# Editing a minibinder against an Mth938-like domain-containing protein

The target was an Mth938-like domain-containing protein from Actinomycetota.

Target sequence: MARLGDYRFGRLTVDGTEHTRDLIVLPDRVVSDWWRREGHSLALEDLEEVLDALPERLILGVGAHGRLRPDPAVIAALERRGVTIECLPTDAAVRRYGELDERRTAAALHLTC

Starting binder sequence: GPAEELERLIEAVAALASFLAENPDLVGEEEADRLFDEADRAHREGVSAEEFRRRFAKYFRMLEEVEAQ

Predicted complex (target, then binder):
């Protein structure tokens, strides 16, 4: 069964549980209520807790309207760690995650604007 | 349900914000960006649909005017 279920604006099911706040899905756990200092910028500090746990690929769901942007420092840190980042509108991010091996993929998902 | 109503209202305001961002002469780029931020903040706070309508009343009137065109 797919780990990520139905997505719609502001809602996503993960492992049978509905989430209405931003989250990070890792191979072995889910970080719920994921908070960022700036609503539409992704700073390195926003990923600090999970950086060492990231697998080889990170799918970034940038919101329904593509407003979330990773800072250059995030891109540099991911490159140094050998983590490939893909930035997609969140509905596409959820579909893309389902195409990949969940043991090798994380998703950081902004569920709204 | 009440939560679904709020999400629908936020989605409508987000669509307007996207339109405004593509047409910066209407309200300026900063207002469009702020609208995205404010709508997301209201969602995180879990405001009621009634409160959301009050906070964003200006934009709902704007949506009606745009759609009447």
């Amino acid at each position: 069964m797919a780990r990520l279920g139905d997505y719609r604006f502001g809602r996503l099911t993960v492992d049978g549980t509905e989430h209405t706040r931003d989250l990070i899905v890792l191979p072995d756990r889910v970080v719920s209520d994921w908070w960022r200092r700036e609503g539409h910028s992704l700073a390195l500090e926003d990923l600090e807790e999970v950086l060492d746990a990231l697998p080889e690929r990170l799918i970034l769901g940038v919101g329904a309207h593509g407003r979330l942007r990773p800072d250059p420092a995030v891109i540099a840190a991911l490159e140094r760690r050998g983590v490939t980042i893909e930035c997609l509108p969140t509905d596409a991010a959820v579909r893309r995650y389902g195409e990949l091996d969940e043991r090798r993929t994380a998703a950081a998902l902004h569920l709204t604007c | 349900g009440p939560a679904e109503e709020l999400e629908r209202l936020i989605e409508a305001v987000a669509a307007l914000a996207s339109f405004l961002a593509e047409n910066p002469d209407l309200v300026g780029e900063e207002e469009a960006d702020r609208l995205f931020d404010e709508a997301d903040r209201a969602h995180r706070e879990g405001v009621s649909a009634e409160e959301f309508r009050r906070r964003f009343a200006k934009y709902f009137r704007m949506l009606e005017e745009v759609e009447a065109q």

All structures and binding effects described here were predicted computationally, and none was measured.

## Trial 1: A14E+L35V+F36M

The A14E+L35V+F36M variant far outperformed the starting binder in silico and became the parent sequence. In binder helix 1, Ala14 had rested against target Cys113, whereas Glu14 met target Phe9. In helix 2, Met36 kept the phenylalanine's contacts with target Arg67 and Cys113 but not His65, and position 35 had no lasting contact before or after.

The binder also shifted: its Leu6 reached target Thr20, and its Ile10 reached target Gly10 and Arg11. Binder Glu4 lost its salt bridge to target Arg8, and binder Glu7 and Glu11 lost their packing. The new placement may have explained the gain, but this trial could credit no single edit.

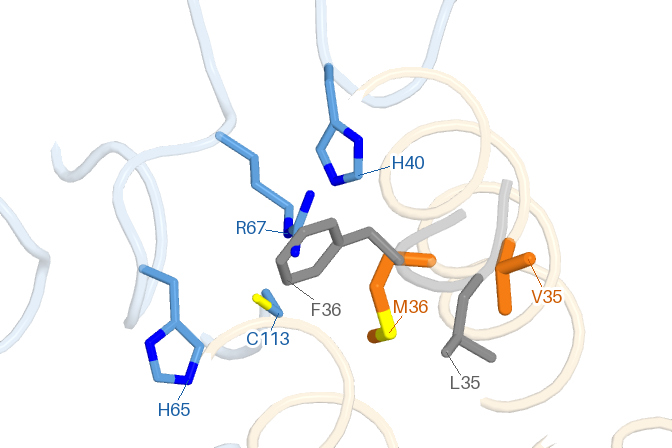
F36M and L35V, with old side chains in gray, new ones in orange, and target His40, His65, Arg67 and Cys113 in blue. The close-ups each come from a single predicted structure, whose polar contacts are dashed; the discussion ignores those that don't recur across predictions.

## Trial 2: A17L

With A17L, the modelled interface deteriorated sharply. On helix 1, leucine retained the alanine's contacts with target Phe9 and Cys113 and added His65. Binder Asp37 gained a hydrogen bond to target His40, but binder Ala21 and Arg41 parted from target His65 and Trp35, respectively. The site probably had too little room for a larger side chain.

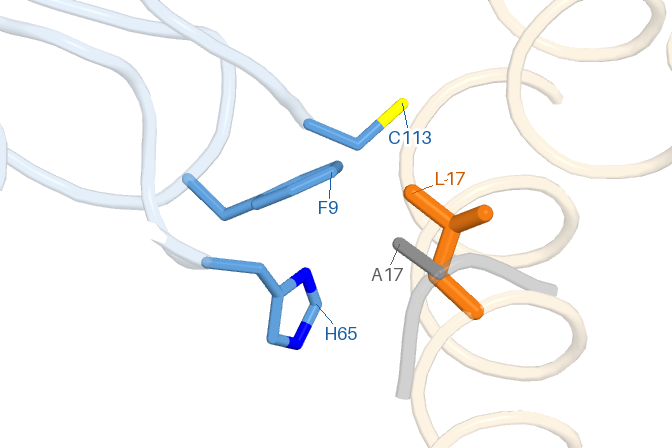
A17L beside target Phe9, His65 and Cys113.

## Trial 3: I10W

I10W underperformed the parent sequence in silico by a wide margin. Ile10, in helix 1, had lain across target Phe9, Gly10 and Arg11, while tryptophan met only Arg11 and Thr20. Binder Leu6 lost target Thr20, and binder Arg41 lost target Trp35. The broad, rigid indole apparently could not fit where the branched isoleucine had.

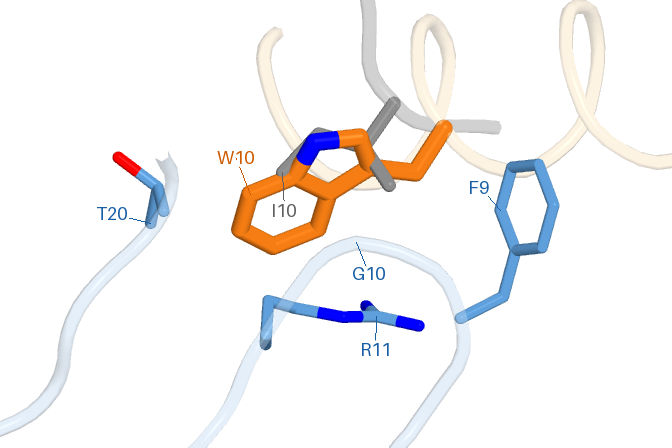
I10W with target Phe9, Gly10, Arg11 and Thr20.

## Trial 4: E7R

E7R left the modelled interface about as good as before and was not retained. The charge reversal in helix 1 replaced a salt bridge to target Arg11 with a glancing contact, suggesting that this ion pair had contributed little.

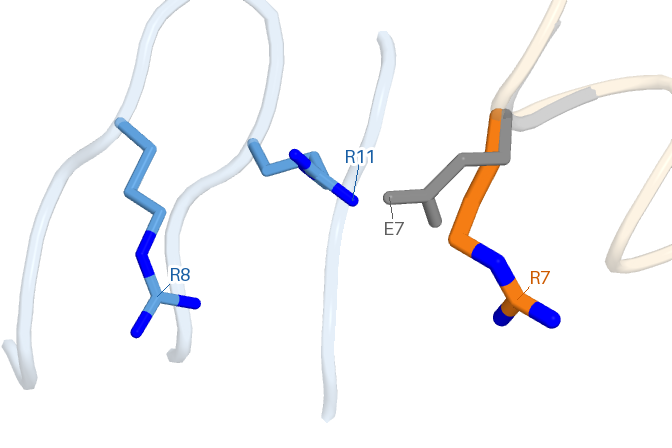
E7R near target Arg8 and Arg11.

## Trial 5: R41Y

The R41Y variant roughly matched the parent sequence in silico and was set aside. At this helix 2 position, tyrosine leaned on target Trp35 as arginine had. Binder Glu29 gained a salt bridge to target Arg67, while binder Arg44 came against the like-charged target Arg21, changes that may have offset each other.

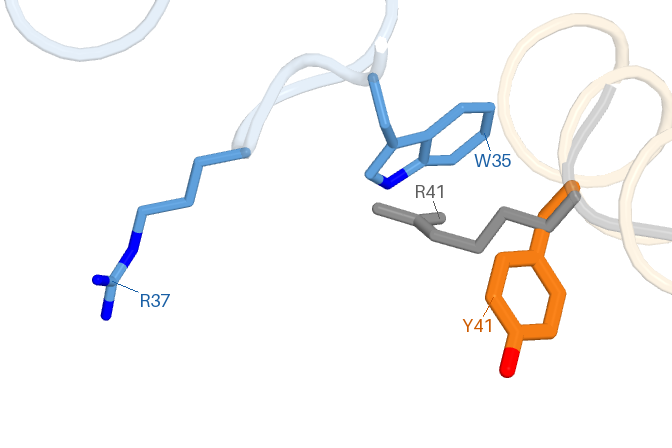
R41Y alongside target Trp35 and Arg37.

## Trial 6: D25V

D25V improved the modelled interface and was carried into the parent sequence. Neither aspartate nor valine at this binder loop position made sustained contact with the target, so the effect was presumably indirect. In helix 2, Asp33 gained packing with target Arg67, Met36 reached target His65, and Asp40 formed a hydrogen bond to the backbone of target Cys113, although binder Arg41 left target Trp35. The altered loop may have let that helix settle more favorably.

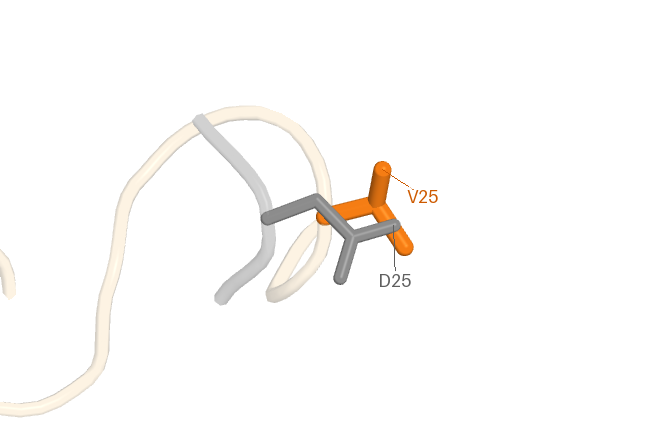
D25V, with no target residue close enough to be drawn.

## Trial 7: E14A+V35L+R44V

Together, E14A+V35L+R44V greatly underperformed the new parent sequence in silico. Restoring binder Ala14 exchanged target Phe9 for Cys113, and binder Leu35 stayed off the interface. In helix 2, Val44 kept the backbone hydrogen bond to target Arg21 but rested on that residue instead of target Trp35.

The binder moved, separating its Leu6 from target Thr20 and its Ile10 from target Gly10 and Arg11. New contacts, including a hydrogen bond from binder Ser18 to target His65, evidently did not compensate. The contributions of the individual edits could not be separated here.

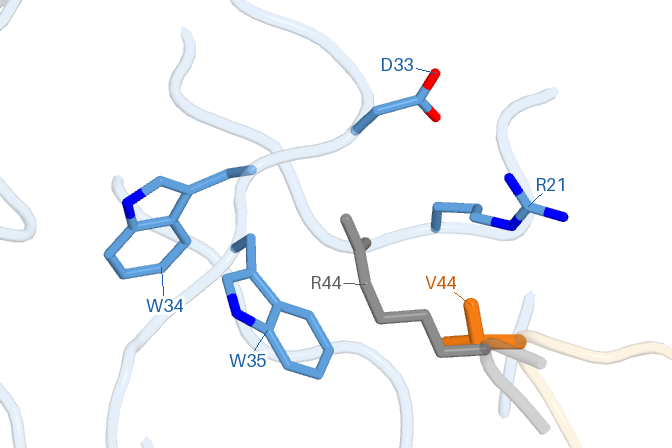
R44V with target Arg21, Asp33, Trp34 and Trp35.

## Trial 8: M36Y

After M36Y, the modelled interface deteriorated. Tyrosine touched the same target residues as methionine: His65, Arg67 and Cys113. Nearby, binder Ala17 lost target Cys113, and binder Asp33 lost its hydrogen bond to target His40 as binder Asp40 gained one. Flexible methionine may have accommodated its neighbors better than the stiff ring did.

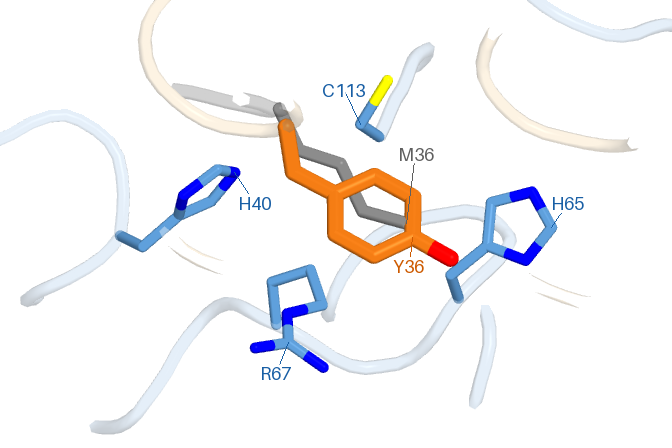
M36Y among target His40, His65, Arg67 and Cys113.

## Trial 9: D40P+R41I+R44P

The combination D40P+R41I+R44P underperformed severely in silico, and no reliable bound arrangement was predicted. In the parent sequence, Asp40 had hydrogen-bonded to target His110, Thr112 and the Cys113 backbone. Binder Arg44 had engaged target Arg21 and Trp35, whereas binder Arg41 only grazed the target. Proline lacks the amide hydrogen needed for helical hydrogen bonding, so the edits plausibly distorted helix 2 as well as removing useful side chains.

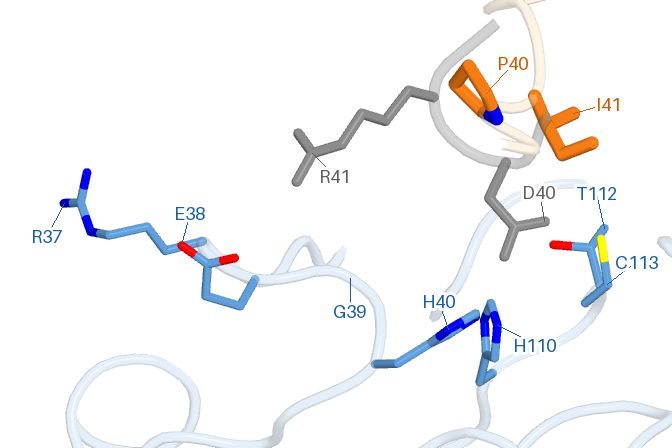
D40P and R41I, with the variant laid onto the earlier design's pose, beside target Arg37, Glu38, Gly39, His40, His110, Thr112 and Cys113.

## Trial 10: D33W

D33W underperformed the parent sequence in silico. On helix 2, Asp33 had formed a salt bridge with target Arg67 and a hydrogen bond with target His40. Tryptophan lay against target Arg67 and Arg69 but made neither polar interaction. Although binder Asp40 picked up a bond to target His40, a carboxylate seemed better suited to this basic patch.

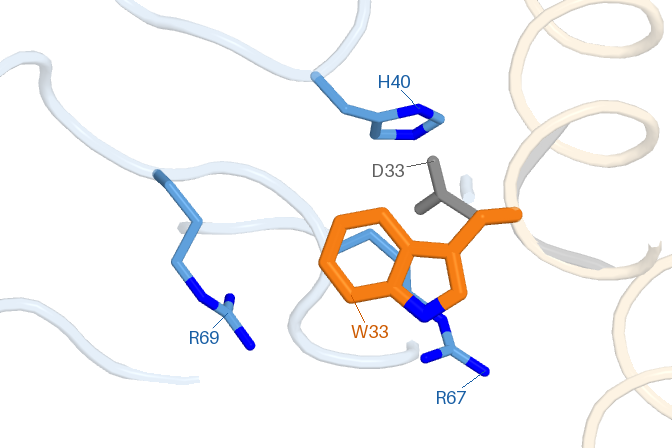
D33W facing target His40, Arg67 and Arg69.

## Trial 11: E14A

On its own, E14A made the modelled interface deteriorate markedly. Binder residue 14 again switched from target Phe9 to Cys113, and the binder shifted toward its starting contacts. Its Glu4 regained target Arg8, while its Leu6 lost target Thr20 and its Ile10 lost target Gly10 and Arg11. This reversion isolated Glu14 as important, probably because it favored the placement first seen in trial 1.

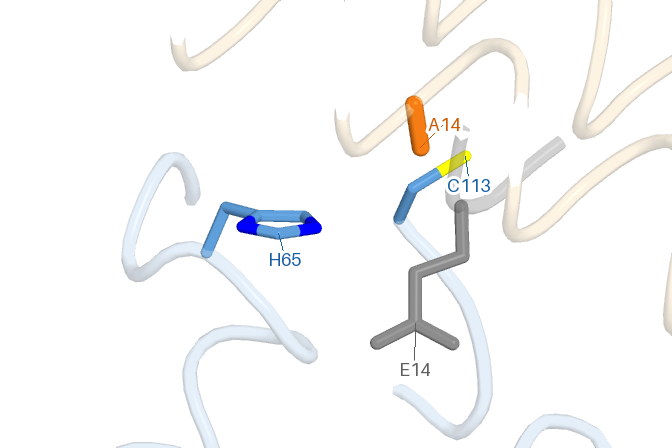
E14A, with the old binder laid onto the new pose, near target His65 and Cys113.

## Trial 12: D37N

D37N made no appreciable difference in silico, and the parent sequence stood. Asp37 in helix 2 had only brushed target Gly39 and His40, whereas asparagine settled against both and hydrogen-bonded to the histidine. The contacts did not explain why this closer fit brought no benefit.

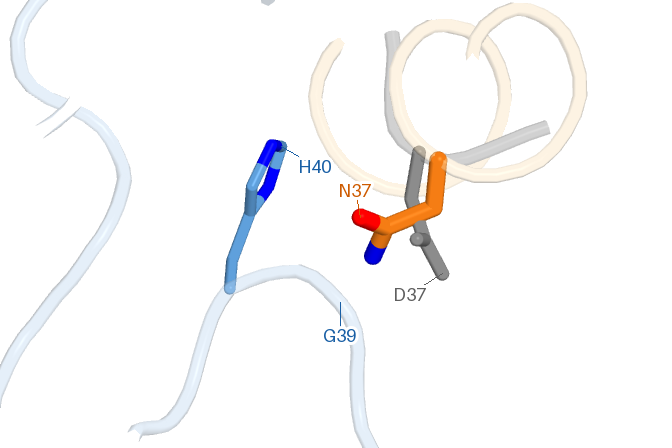
D37N next to target Gly39 and His40.

## Trial 13: V13L+D33Y+D40M

With V13L+D33Y+D40M, the binder underperformed the parent sequence in silico. Leu13 in helix 1 extended beyond target Phe9 to Thr112 and Cys113. Binder Tyr33 touched only target His40, and binder Met40 lay against target Gly39, His40 and Cys113. The polar bonds of both aspartates disappeared, as did binder Ala17's contact with target Phe9. Nonpolar packing was probably a poor substitute for those bonds, though no edit was isolated.

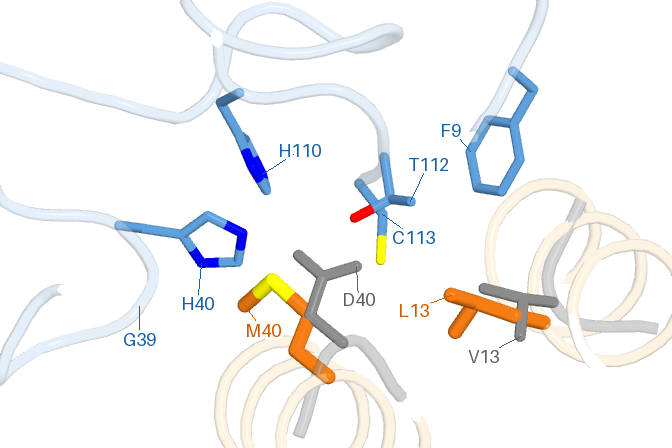
D40M and V13L with target Phe9, Gly39, His40, His110, Thr112 and Cys113.

## Trial 14: E7D+I10S+A17F

E7D+I10S+A17F underperformed heavily in silico, and the binder could not be placed with confidence. Its Glu7 had scarcely reached target Arg11, but its Ile10 had spanned target Phe9, Gly10, Arg11 and Thr20, and its Ala17 had fitted against target Phe9 and Cys113. Serine likely removed nonpolar packing while phenylalanine crowded a tight site, although their shares remained unknown.

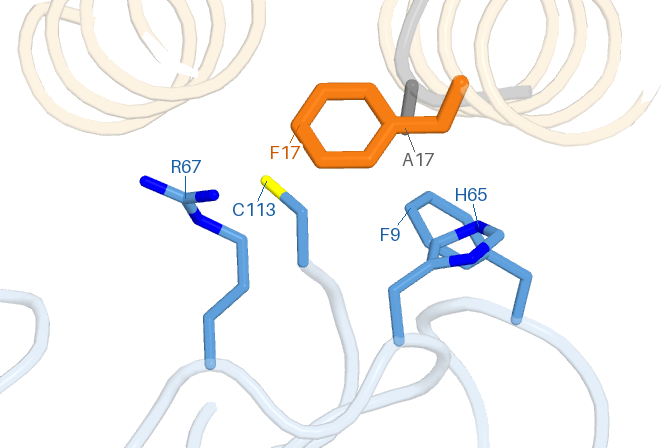
A17F with target Phe9, His65, Arg67 and Cys113.

## Trial 15: E14I

E14I caused a large deterioration in the modelled interface. Isoleucine still touched target Phe9, yet binder Ile10 lost target Phe9, Gly10 and Thr20. Merely reaching that ring was therefore insufficient. Since alanine had also fared poorly, glutamate's length or polarity may have helped to position helix 1.

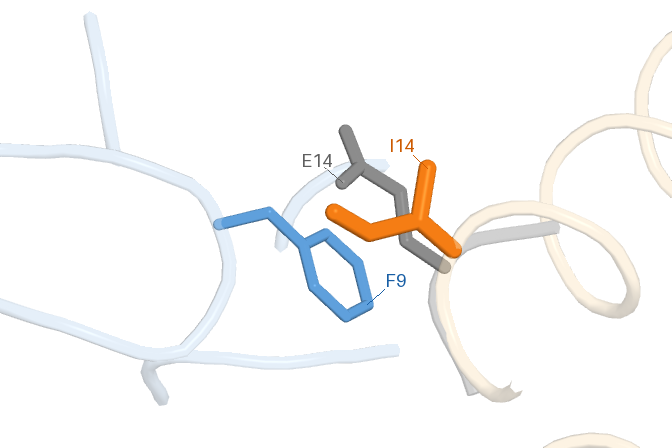
E14I beside target Phe9.

## Trial 16: V13R+D37N+R61E

The V13R+D37N+R61E variant strongly underperformed the parent sequence in silico. Binder Arg13 kept target Phe9 and added a hydrogen bond to target Thr112, binder Asn37 bonded to target His40, and position 61 in helix 3 stayed off the interface. However, binder Asp40 lost its bond to target His110, and binder Asp33 and Met36 lost packing with target Arg67 and His65, respectively. D37N alone had been neutral, so a bulky, charged Arg13 was a plausible cause, though R61E could not be excluded.

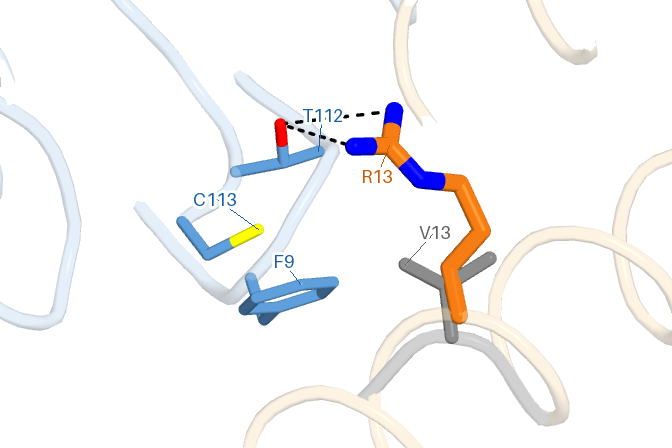
V13R near target Phe9, Thr112 and Cys113.

## The final design: A14E+D25V+L35V+F36M

The best design combined the edits of trials 1 and 6. It far outperformed the starting binder in silico, and its interface was predicted with confidence.

Final binder sequence: GPAEELERLIEAVEALASFLAENPVLVGEEEADRVMDEADRAHREGVSAEEFRRRFAKYFRMLEEVEAQ

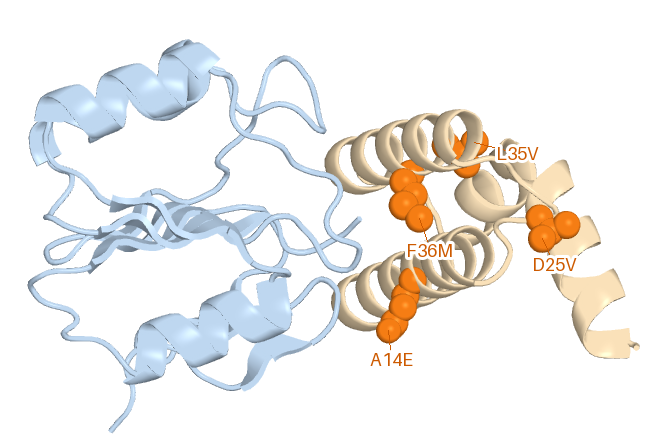
The whole final complex, with the target in pale blue, the binder in pale orange, and side chains that differ from the start as orange spheres.

## What the predictions favored

On binder helix 1, the predictions favored a close fit around target Phe9: branched, nonpolar Ile10 and Val13, a small Ala17, and Glu14, which neither alanine nor isoleucine could replace. Binder Leu6 and Ala21 extended this surface to target Thr20 and His65.

On helix 2, they favored carboxylates flanking a flexible nonpolar side chain. Binder Asp33 paired with target His40 and Arg67, binder Asp40 bonded to target His110, Thr112 and Cys113, and binder Met36 lay against target His65, Arg67 and Cys113. Further along, binder His43 and Arg44 engaged target Thr20, Arg21 and Trp35. Away from the interface, valine was preferred to aspartate at binder position 25.

The predictions argued against added bulk at binder positions 10 and 17, aromatic rings at 33 and 36 and, on the weaker evidence of combined edits, prolines in helix 2, loss of Asp40 and arginine at 13. The single edits at binder positions 7, 37 and 41 mattered little. New contacts often failed to pay when they displaced those already made by the two helices.